# Nanobody changes at a site on phosphopantetheine adenylyltransferase

The target was bacterial phosphopantetheine adenylyltransferase, an enzyme of coenzyme A biosynthesis.

Target sequence: MKKIVTYPGTFDPITNGHLEIIERASKIFDEVAVLVAKRDEKNTLFSLDERIEIVKSCVTHIKNVKVDKLDKLLVDYLKEHKINLVLRGLRSYKDFEYEKEMFEANITMLKDLEIIFMIATPHTAFISSSLIKEIALNGGDVSQFVPKEVNKRLKEKLRR

Starting nanobody sequence: QVQLVESGGGLVQPGGSLRLSCAASGFSIIYYIMNWYRQVPGQGLEWVTSIFPNGITLYADSVKGRFTVSRDNPKSTVSLQMNSLKPEDTGVYYCMARDAIDYANKHWGQGTQVTVSS

Structure prediction before any mutation:
Amino acid sequence: MKKIVTYPGTFDPITNGHLEIIERASKIFDEVAVLVAKRDEKNTLFSLDERIEIVKSCVTHIKNVKVDKLDKLLVDYLKEHKINLVLRGLRSYKDFEYEKEMFEANITMLKDLEIIFMIATPHTAFISSSLIKEIALNGGDVSQFVPKEVNKRLKEKLRR
Amino acid sequence: QVQLVESGGGLVQPGGSLRLSCAASGFSIIYYIMNWYRQVPGQGLEWVTSIFPNGITLYADSVKGRFTVSRDNPKSTVSLQMNSLKPEDTGVYYCMARDAIDYANKHWGQGTQVTVSS
């Protein structure tokens, strides 16, 4: 049976932490579906279309990754596509407590749901999109923490 | 600016009722799981209830059957109807919005005091 795992996120923008998780998952599962979540445009640096385009550009080297938008509840997307696997990255013990609560809720909505946790490696554990945006907005160099295309798009988006 | 503002707290006798409200501004709650937590004197922060974007609700065992959470996405509000209140329900009640995908993205209100006392 083909094993498709979903990897949902806002990806505003995708970071080296996200990319590492995608690369590791692509070696375990038959397909990784990266799901770019729709949000209020006023509350993201990049639009939904921009985020999808950027993610696609970062994963072109991985043959079994597809990128899709997530414009509905995750469980509704899973039901519609007949997928039961969700990948989540873990950076800390506090993240696990939240993830456990959410798993308990989500399984009441989708009986066959399985959540796979992938622990962030130490060198990427501190990287978040929020931290990246904060550094970049203040003129800092984020090139070590994001894919090359992301660094380019951040500079373009934030130029005066 | 992202903001959550709770209201409706007060002093009530045991067995009484209160209705709390949480108003969100600066963001749409349709992408968020909305939660109520409470700070009980002498104890840590306690989860009370959650309501998902699709209307599914979860309750702590201590409040099941007495509390009802609801959401009005167009008005960006969440309500907590509290019936059959007990002295142990006394505390500061906080509204919290957690992004349904990016769980680290959360917003807290300032809280509203509920006191159940004769």

The site on the target included a strand and loop around P8, G9 and T10, a charged stretch from K38 to N43, a loop carrying L73, and R88. Alongside ran a helical face from D95 to M109 that mixed acidic and nonpolar side chains.

All structures and binding outcomes here were computed, and none was measured. Numbering is sequential along each chain and follows no antibody scheme. Each variant was built on and compared with the template, meaning the best design up to that point.

## R to M at position 98

Placed in the template, R to M at position 98 shifted predicted binding unfavorably. This CDR3 arginine had only grazed the target's Y98, and methionine only grazed the target's M102. Such faint contacts did not explain the loss.

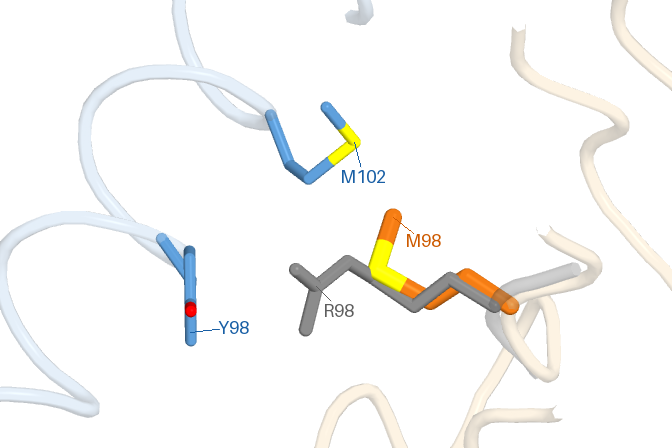
R to M at position 98 near the target's Y98 and M102, with the old side chain gray, the new one orange and target residues blue. Only one of the repeated predictions is pictured each time, with dashes for its possible hydrogen bonds; some don't hold up in repeat predictions, and the text doesn't count them.

## Y to D at position 103

Y to D at position 103 was strongly unfavorable in the prediction. The CDR3 tyrosine had rested against the target's E99 and M102, whereas the variant could not be placed with confidence. Aspartate probably suffered both from lacking the ring and from bringing negative charge to an acidic helix.

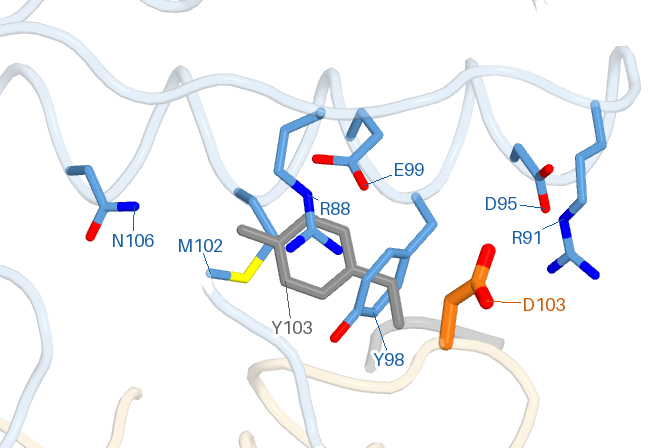
Y to D at position 103, with target residues including D95, Y98, E99 and M102.

## I to L at position 101

With I to L at position 101, the binder was predicted to hold the target about as firmly. The CDR3 isoleucine had nestled among the target's P8, G9, A37, R39, L70 and L74. Leucine retained only the packing with P8, plus the backbone hydrogen bond to R88. The pose shifted, bringing the binder's Y31 to the target's D71 and L73, which may have offset the loss. The template kept isoleucine.

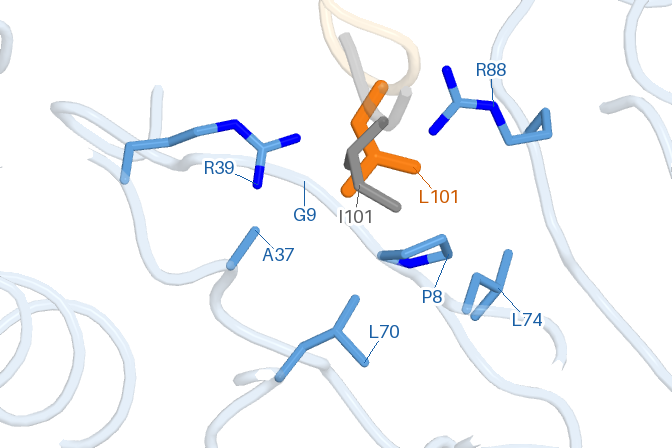
I to L at position 101, with target residues including P8, G9, L74 and R88.

## F to D at position 52

F to D at position 52 greatly weakened predicted affinity. The CDR2 phenylalanine had covered the target's M102, A105 and M109, while aspartate reached only M109 in a shifted pose. A small charged group was probably a poor cover for this nonpolar patch.

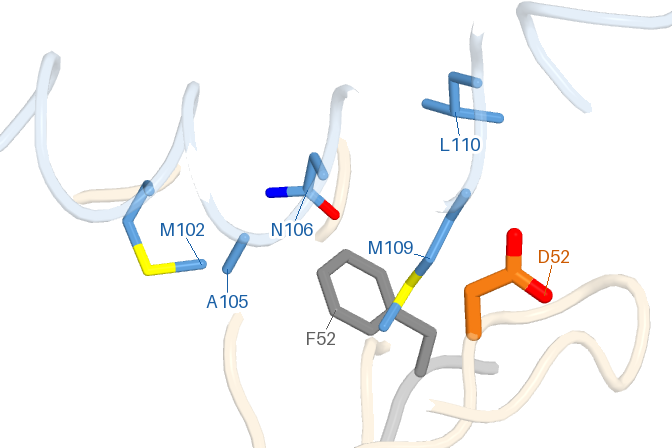
F to D at position 52, with target residues including M102, A105 and M109.

## S to T at position 28

After S to T at position 28, predicted binding remained about the same. This CDR1 residue kept its backbone hydrogen bond to the target's D40, and threonine added one from its side chain. An extra bond may gain little where water competes for the same groups. Serine stayed in the template.

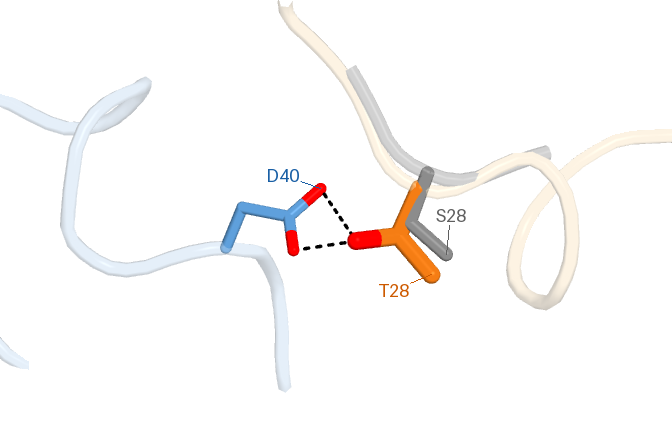
S to T at position 28 beside the target's D40.

## F to V at position 27

F to V at position 27 left predicted binding roughly where it was and was not retained. Both CDR1 side chains only brushed the target's D40, K42 and N43, suggesting that the ring contributed little there.

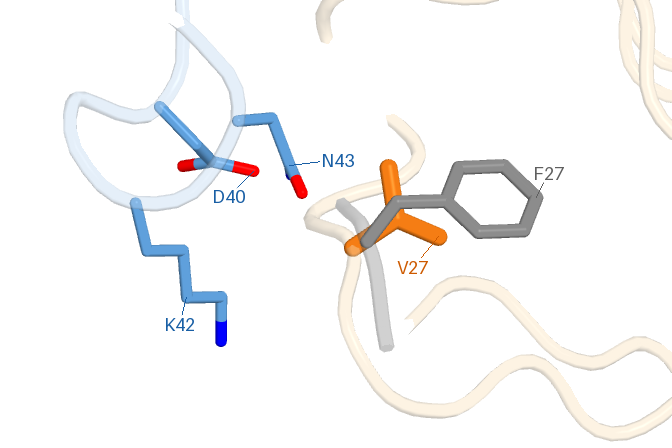
F to V at position 27, with the target's D40, K42 and N43.

## Y to F at 31, F to N at 52, Y to F at 103 and K to R at 106

Y to F at position 31, F to N at 52, Y to F at 103 and K to R at 106 were together predicted to be unfavorable. The binder's F31 kept the target's R39 but lost K38 and D40. Its N52 merely skimmed the target's N106 and M109, and its R106 found no lasting partner.

The binder's F103 still lay against the target's E99 and M102 and added R88. Losing the ring at 52 was a plausible cause, given the aspartate result, but no change was isolated.

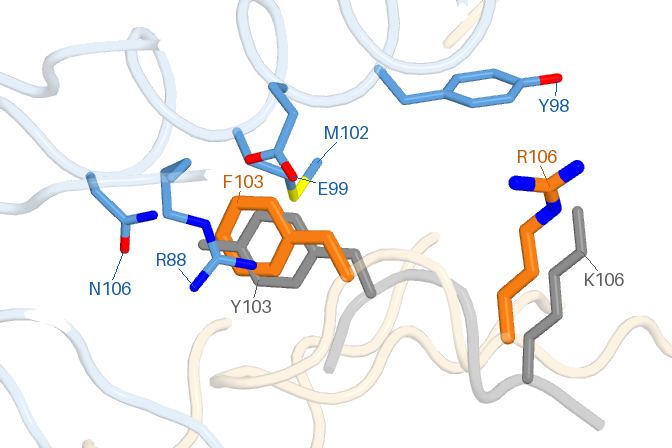
Y to F at position 103 and K to R at 106, with target residues including R88, Y98, E99 and M102.

## D to I at position 102

With D to I at position 102, the binder held the target far less firmly in the model. The CDR3 aspartate had lightly touched the target's T10. Isoleucine instead took up the contacts with P8, G9 and R88 typical of the binder's I101. The pose moved, and CDR1 lost its contacts with the target's K38 and R39 and its backbone bond to D40. A second hydrophobic residue may have pulled the loop out of register.

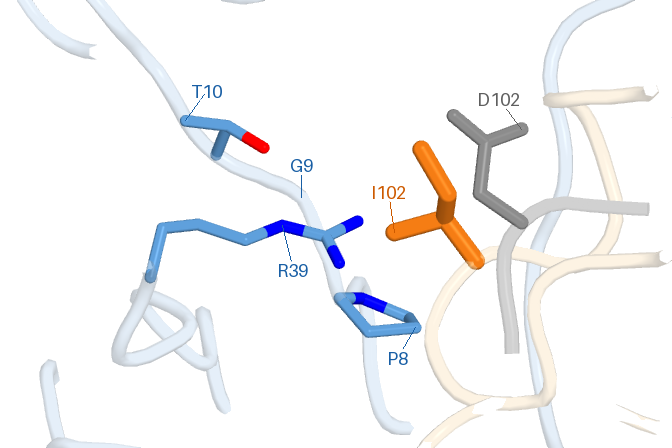
D to I at position 102, with the old binder laid onto the new pose near the target's P8, G9, T10 and R39.

## I to R at 33, I to R at 56, L to A at 58 and D to F at 99

I to R at position 33, I to R at 56, L to A at 58 and D to F at 99 sharply weakened predicted affinity, leaving no reliable pose. The binder's I33, I56 and L58 had met the target's M102, M109 and A105, respectively, and its D99 had formed a salt bridge with the target's R39. Charge on the nonpolar patch or loss of that bridge could each have contributed.

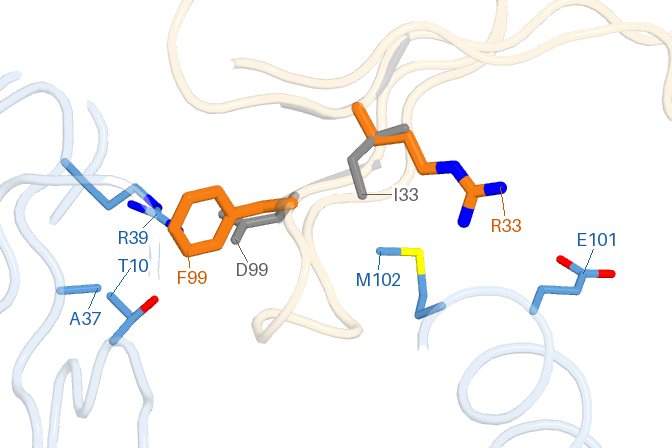
D to F at position 99 and I to R at 33, laid onto the template's pose near target residues including R39, E101 and M102.

## D to Q at position 102

Relative to the template, D to Q at position 102 made predicted binding deteriorate. Glutamine gained a hydrogen bond to the target's T10, but the binder's I101 lost contact with the target's R39. Since isoleucine had also lost ground, aspartate's charge or short length may have suited this spot near the target's R88.

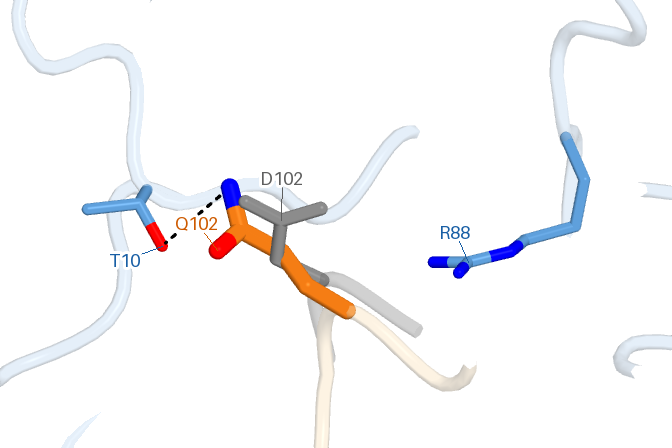
D to Q at position 102, with the target's T10 and R88.

## F to L at position 27

Placed in the template, F to L at position 27 left predicted binding essentially unchanged and was not kept. Leucine grazed the target's D40 and N43, much as phenylalanine had. Like valine, it suggested tolerance for smaller hydrophobic residues here.

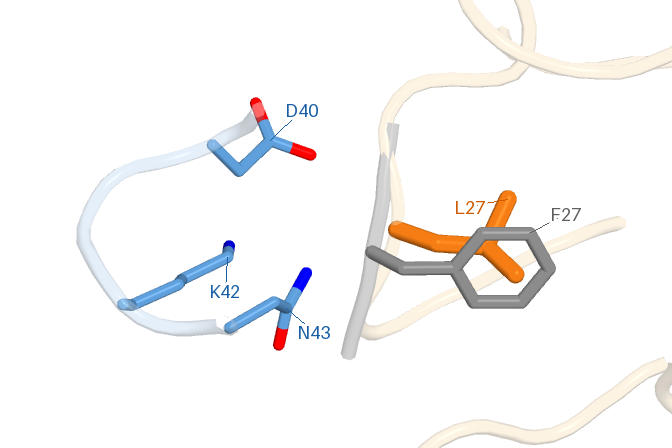
F to L at position 27, with the target's D40, K42 and N43.

## Y to G at position 31

Y to G at position 31 was computed to be highly unfavorable. The CDR1 tyrosine had lain along the target's K38, R39 and D40, while glycine made no stable contact. The binder's S28 also lost its bond to the target's D40, and its L58 left the target's A105. The ring probably both supplied contact area and steadied the pose.

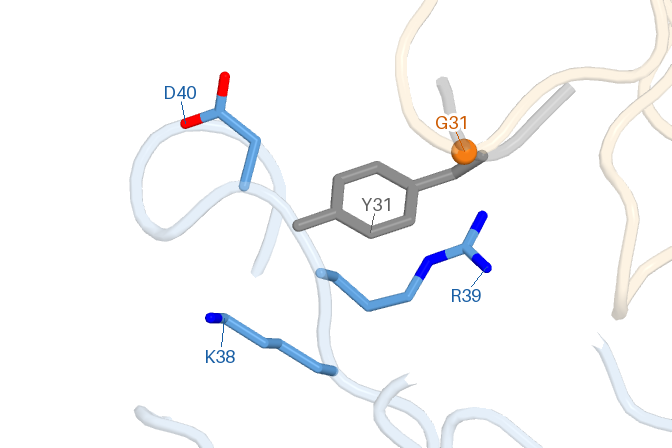
Y to G at position 31, with the target's K38, R39 and D40.

## G to K at 26, F to A at 27, R to N at 98 and Y to S at 103

With G to K at position 26, F to A at 27, R to N at 98 and Y to S at 103, the predicted hold was much weaker and the pose uncertain. The binder's G26 had bonded through its backbone to the target's N43, while its F27 and R98 had made only light contact. Replacing either R98 or Y103 alone had already been costly, so both were suspects.

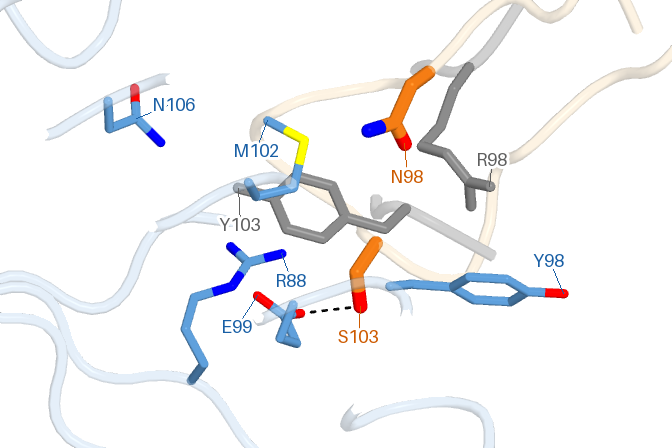
Y to S at position 103 and R to N at 98, with target residues including Y98, E99 and M102.

## G to H at 26, Y to A at 31, A to Y at 100 and Y to Q at 103

G to H at position 26, Y to A at 31, A to Y at 100 and Y to Q at 103 severely reduced predicted affinity, and no dependable pose emerged. The set removed both interface tyrosines and added bulk where the binder's A100 had just reached the target's R39. Lost aromatic packing was a likely contributor, although crowding could not be excluded.

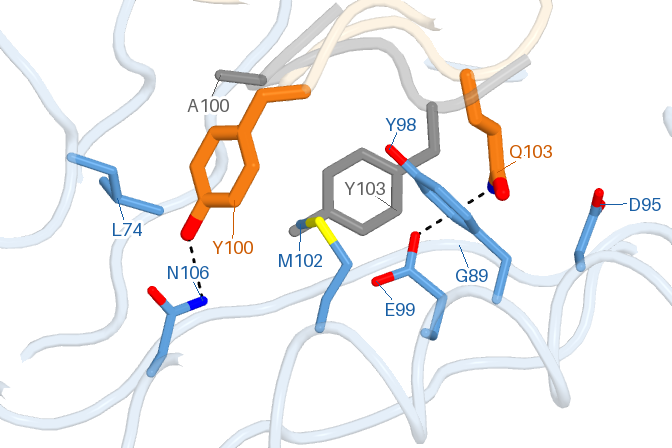
Y to Q at position 103 and A to Y at 100, with target residues including L74, Y98, E99 and M102.

## L to R at position 58

With L to R at position 58, predicted binding improved, and this variant became the template. The CDR2 leucine had touched the target's A105, whereas arginine formed a salt bridge with the target's E101. The pose shifted. The binder's Y31 left the target's K38 and D40 to meet K72 and L73 and bond to the D71 backbone, and its F52 left the target's M109.

A similar shift had brought no gain with leucine at 101, so pairing a long, positive side chain with the acidic helix was the likelier benefit.

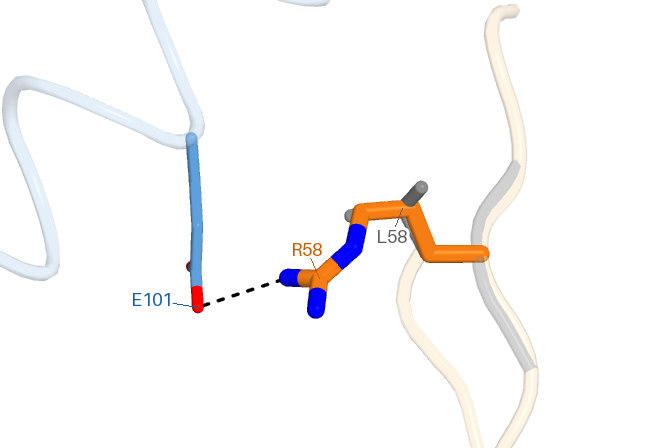
L to R at position 58, with the old binder laid onto the new pose beside the target's E101.

## F to I at 27, Y to Q at 31, I to F at 33 and Y to F at 103

Placed in the new template, F to I at position 27, Y to Q at 31, I to F at 33 and Y to F at 103 shifted predicted binding very unfavorably. Contacts at 27 and 33 changed little. The binder's Q31 bonded to the target's K72 backbone but gave up the tyrosine's packing on R39, K72 and L73.

The binder's F103 lost the hydrogen bond that tyrosine made to the target's E99 in this template, and traded contact with M102 for D95. Either tyrosine's removal could have mattered.

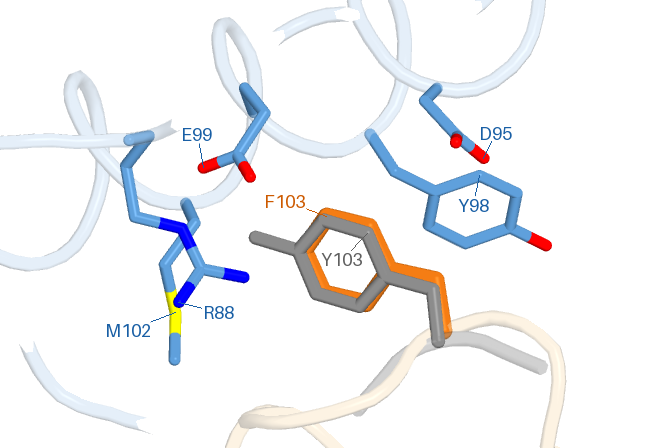
Y to F at position 103, with the target's R88, D95, Y98, E99 and M102.

## F to R at 27, P to R at 53, D to Y at 99 and Y to I at 103

F to R at position 27, P to R at 53, D to Y at 99 and Y to I at 103 were predicted to be strongly unfavorable, with no trustworthy pose. The binder's P53 had rested on the target's L73, its D99 had paired with the target's R39, and its Y103 had lain along the helix. The set altered all of these, so their separate costs remained unknown.

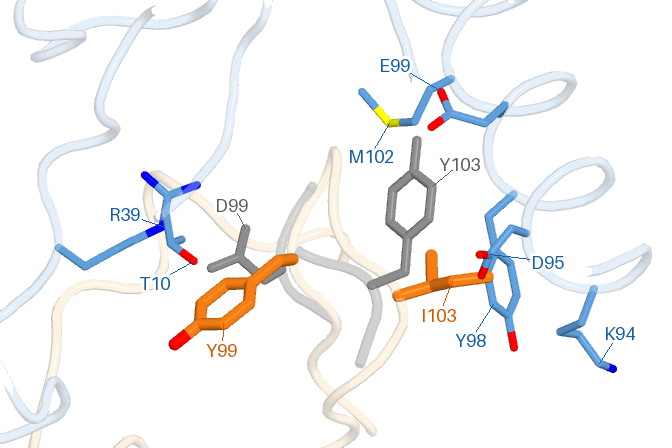
Y to I at position 103 and D to Y at 99, laid onto the template's pose near target residues including R39, Y98, E99 and M102.

## G to S at 26, S to A at 28, I to T at 33 and N to I at 54

With G to S at position 26, S to A at 28, I to T at 33 and N to I at 54, the binder was predicted to hold the target more firmly, and all four were kept. In CDR2, N54 had bonded to the target's A105 backbone and touched M109, while isoleucine packed against both, a plausible fit for that nonpolar surface.

In CDR1, S26 lost glycine's bond to the target's N43, A28 kept the backbone bond to the target's D40, and F27 settled against that same aspartate. The binder's T33 only brushed the target's M102. The gain could be assigned only to the set.

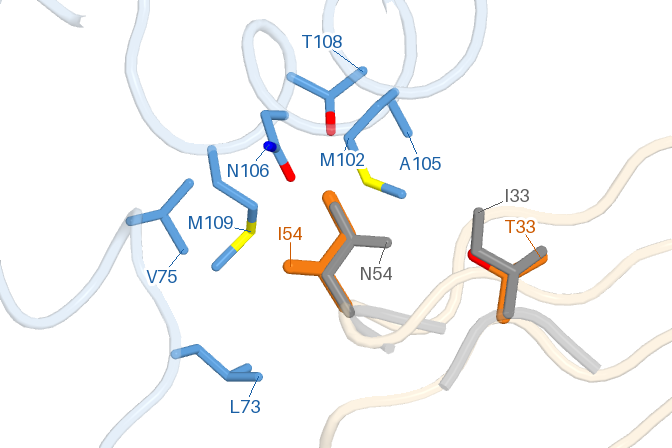
N to I at position 54 and I to T at 33, with target residues including M102, A105 and M109.

## The resulting design

The best design combined those four changes with L to R at position 58. Its predicted binding was far better than the starting nanobody's, and its interface was modelled with confidence. Its R58 now paired with the target's E104 rather than E101.

Final nanobody sequence: QVQLVESGGGLVQPGGSLRLSCAASSFAIIYYTMNWYRQVPGQGLEWVTSIFPIGITRYADSVKGRFTVSRDNPKSTVSLQMNSLKPEDTGVYYCMARDAIDYANKHWGQGTQVTVSS

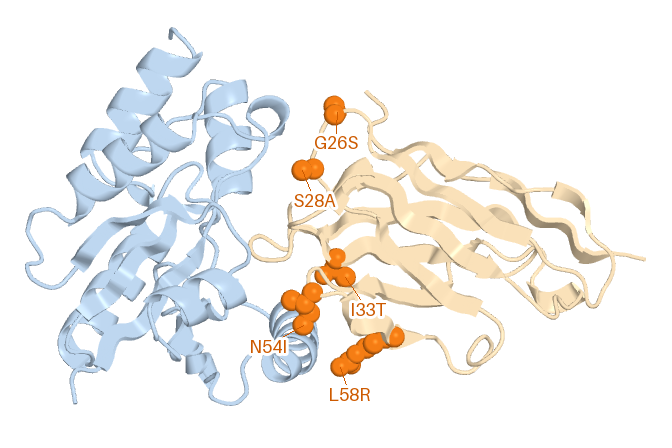
The whole final complex, with the target pale blue, the binder pale orange and side chains that differ from the start as orange spheres.

## What the predictions favored

The predictions favored aromatic rings at three binder positions: Y31 against the target's R39, K72 and L73, F52 over its M102 and A105, and Y103 along its D95, Y98 and E99. They also favored arginine at 58, facing the target's E101 or E104. Isoleucine at 54 suited the target's A105 and M109, although it was never tested alone.

In CDR3, isoleucine or leucine served at 101, beside the target's P8 and R88. The binder's R98 and D102 were best retained despite their faint initial contacts. Its D99 paired with the target's R39, but was replaced only alongside other changes. Position 27 tolerated smaller hydrophobic residues, and 28 accepted other small side chains while keeping its backbone bond.

The changes to avoid were acids at 52 or 103, removal of the side chain at 31, and a hydrophobic residue such as isoleucine at 102. An added hydrogen bond, as at 28 or 102, was not enough by itself to improve predicted binding.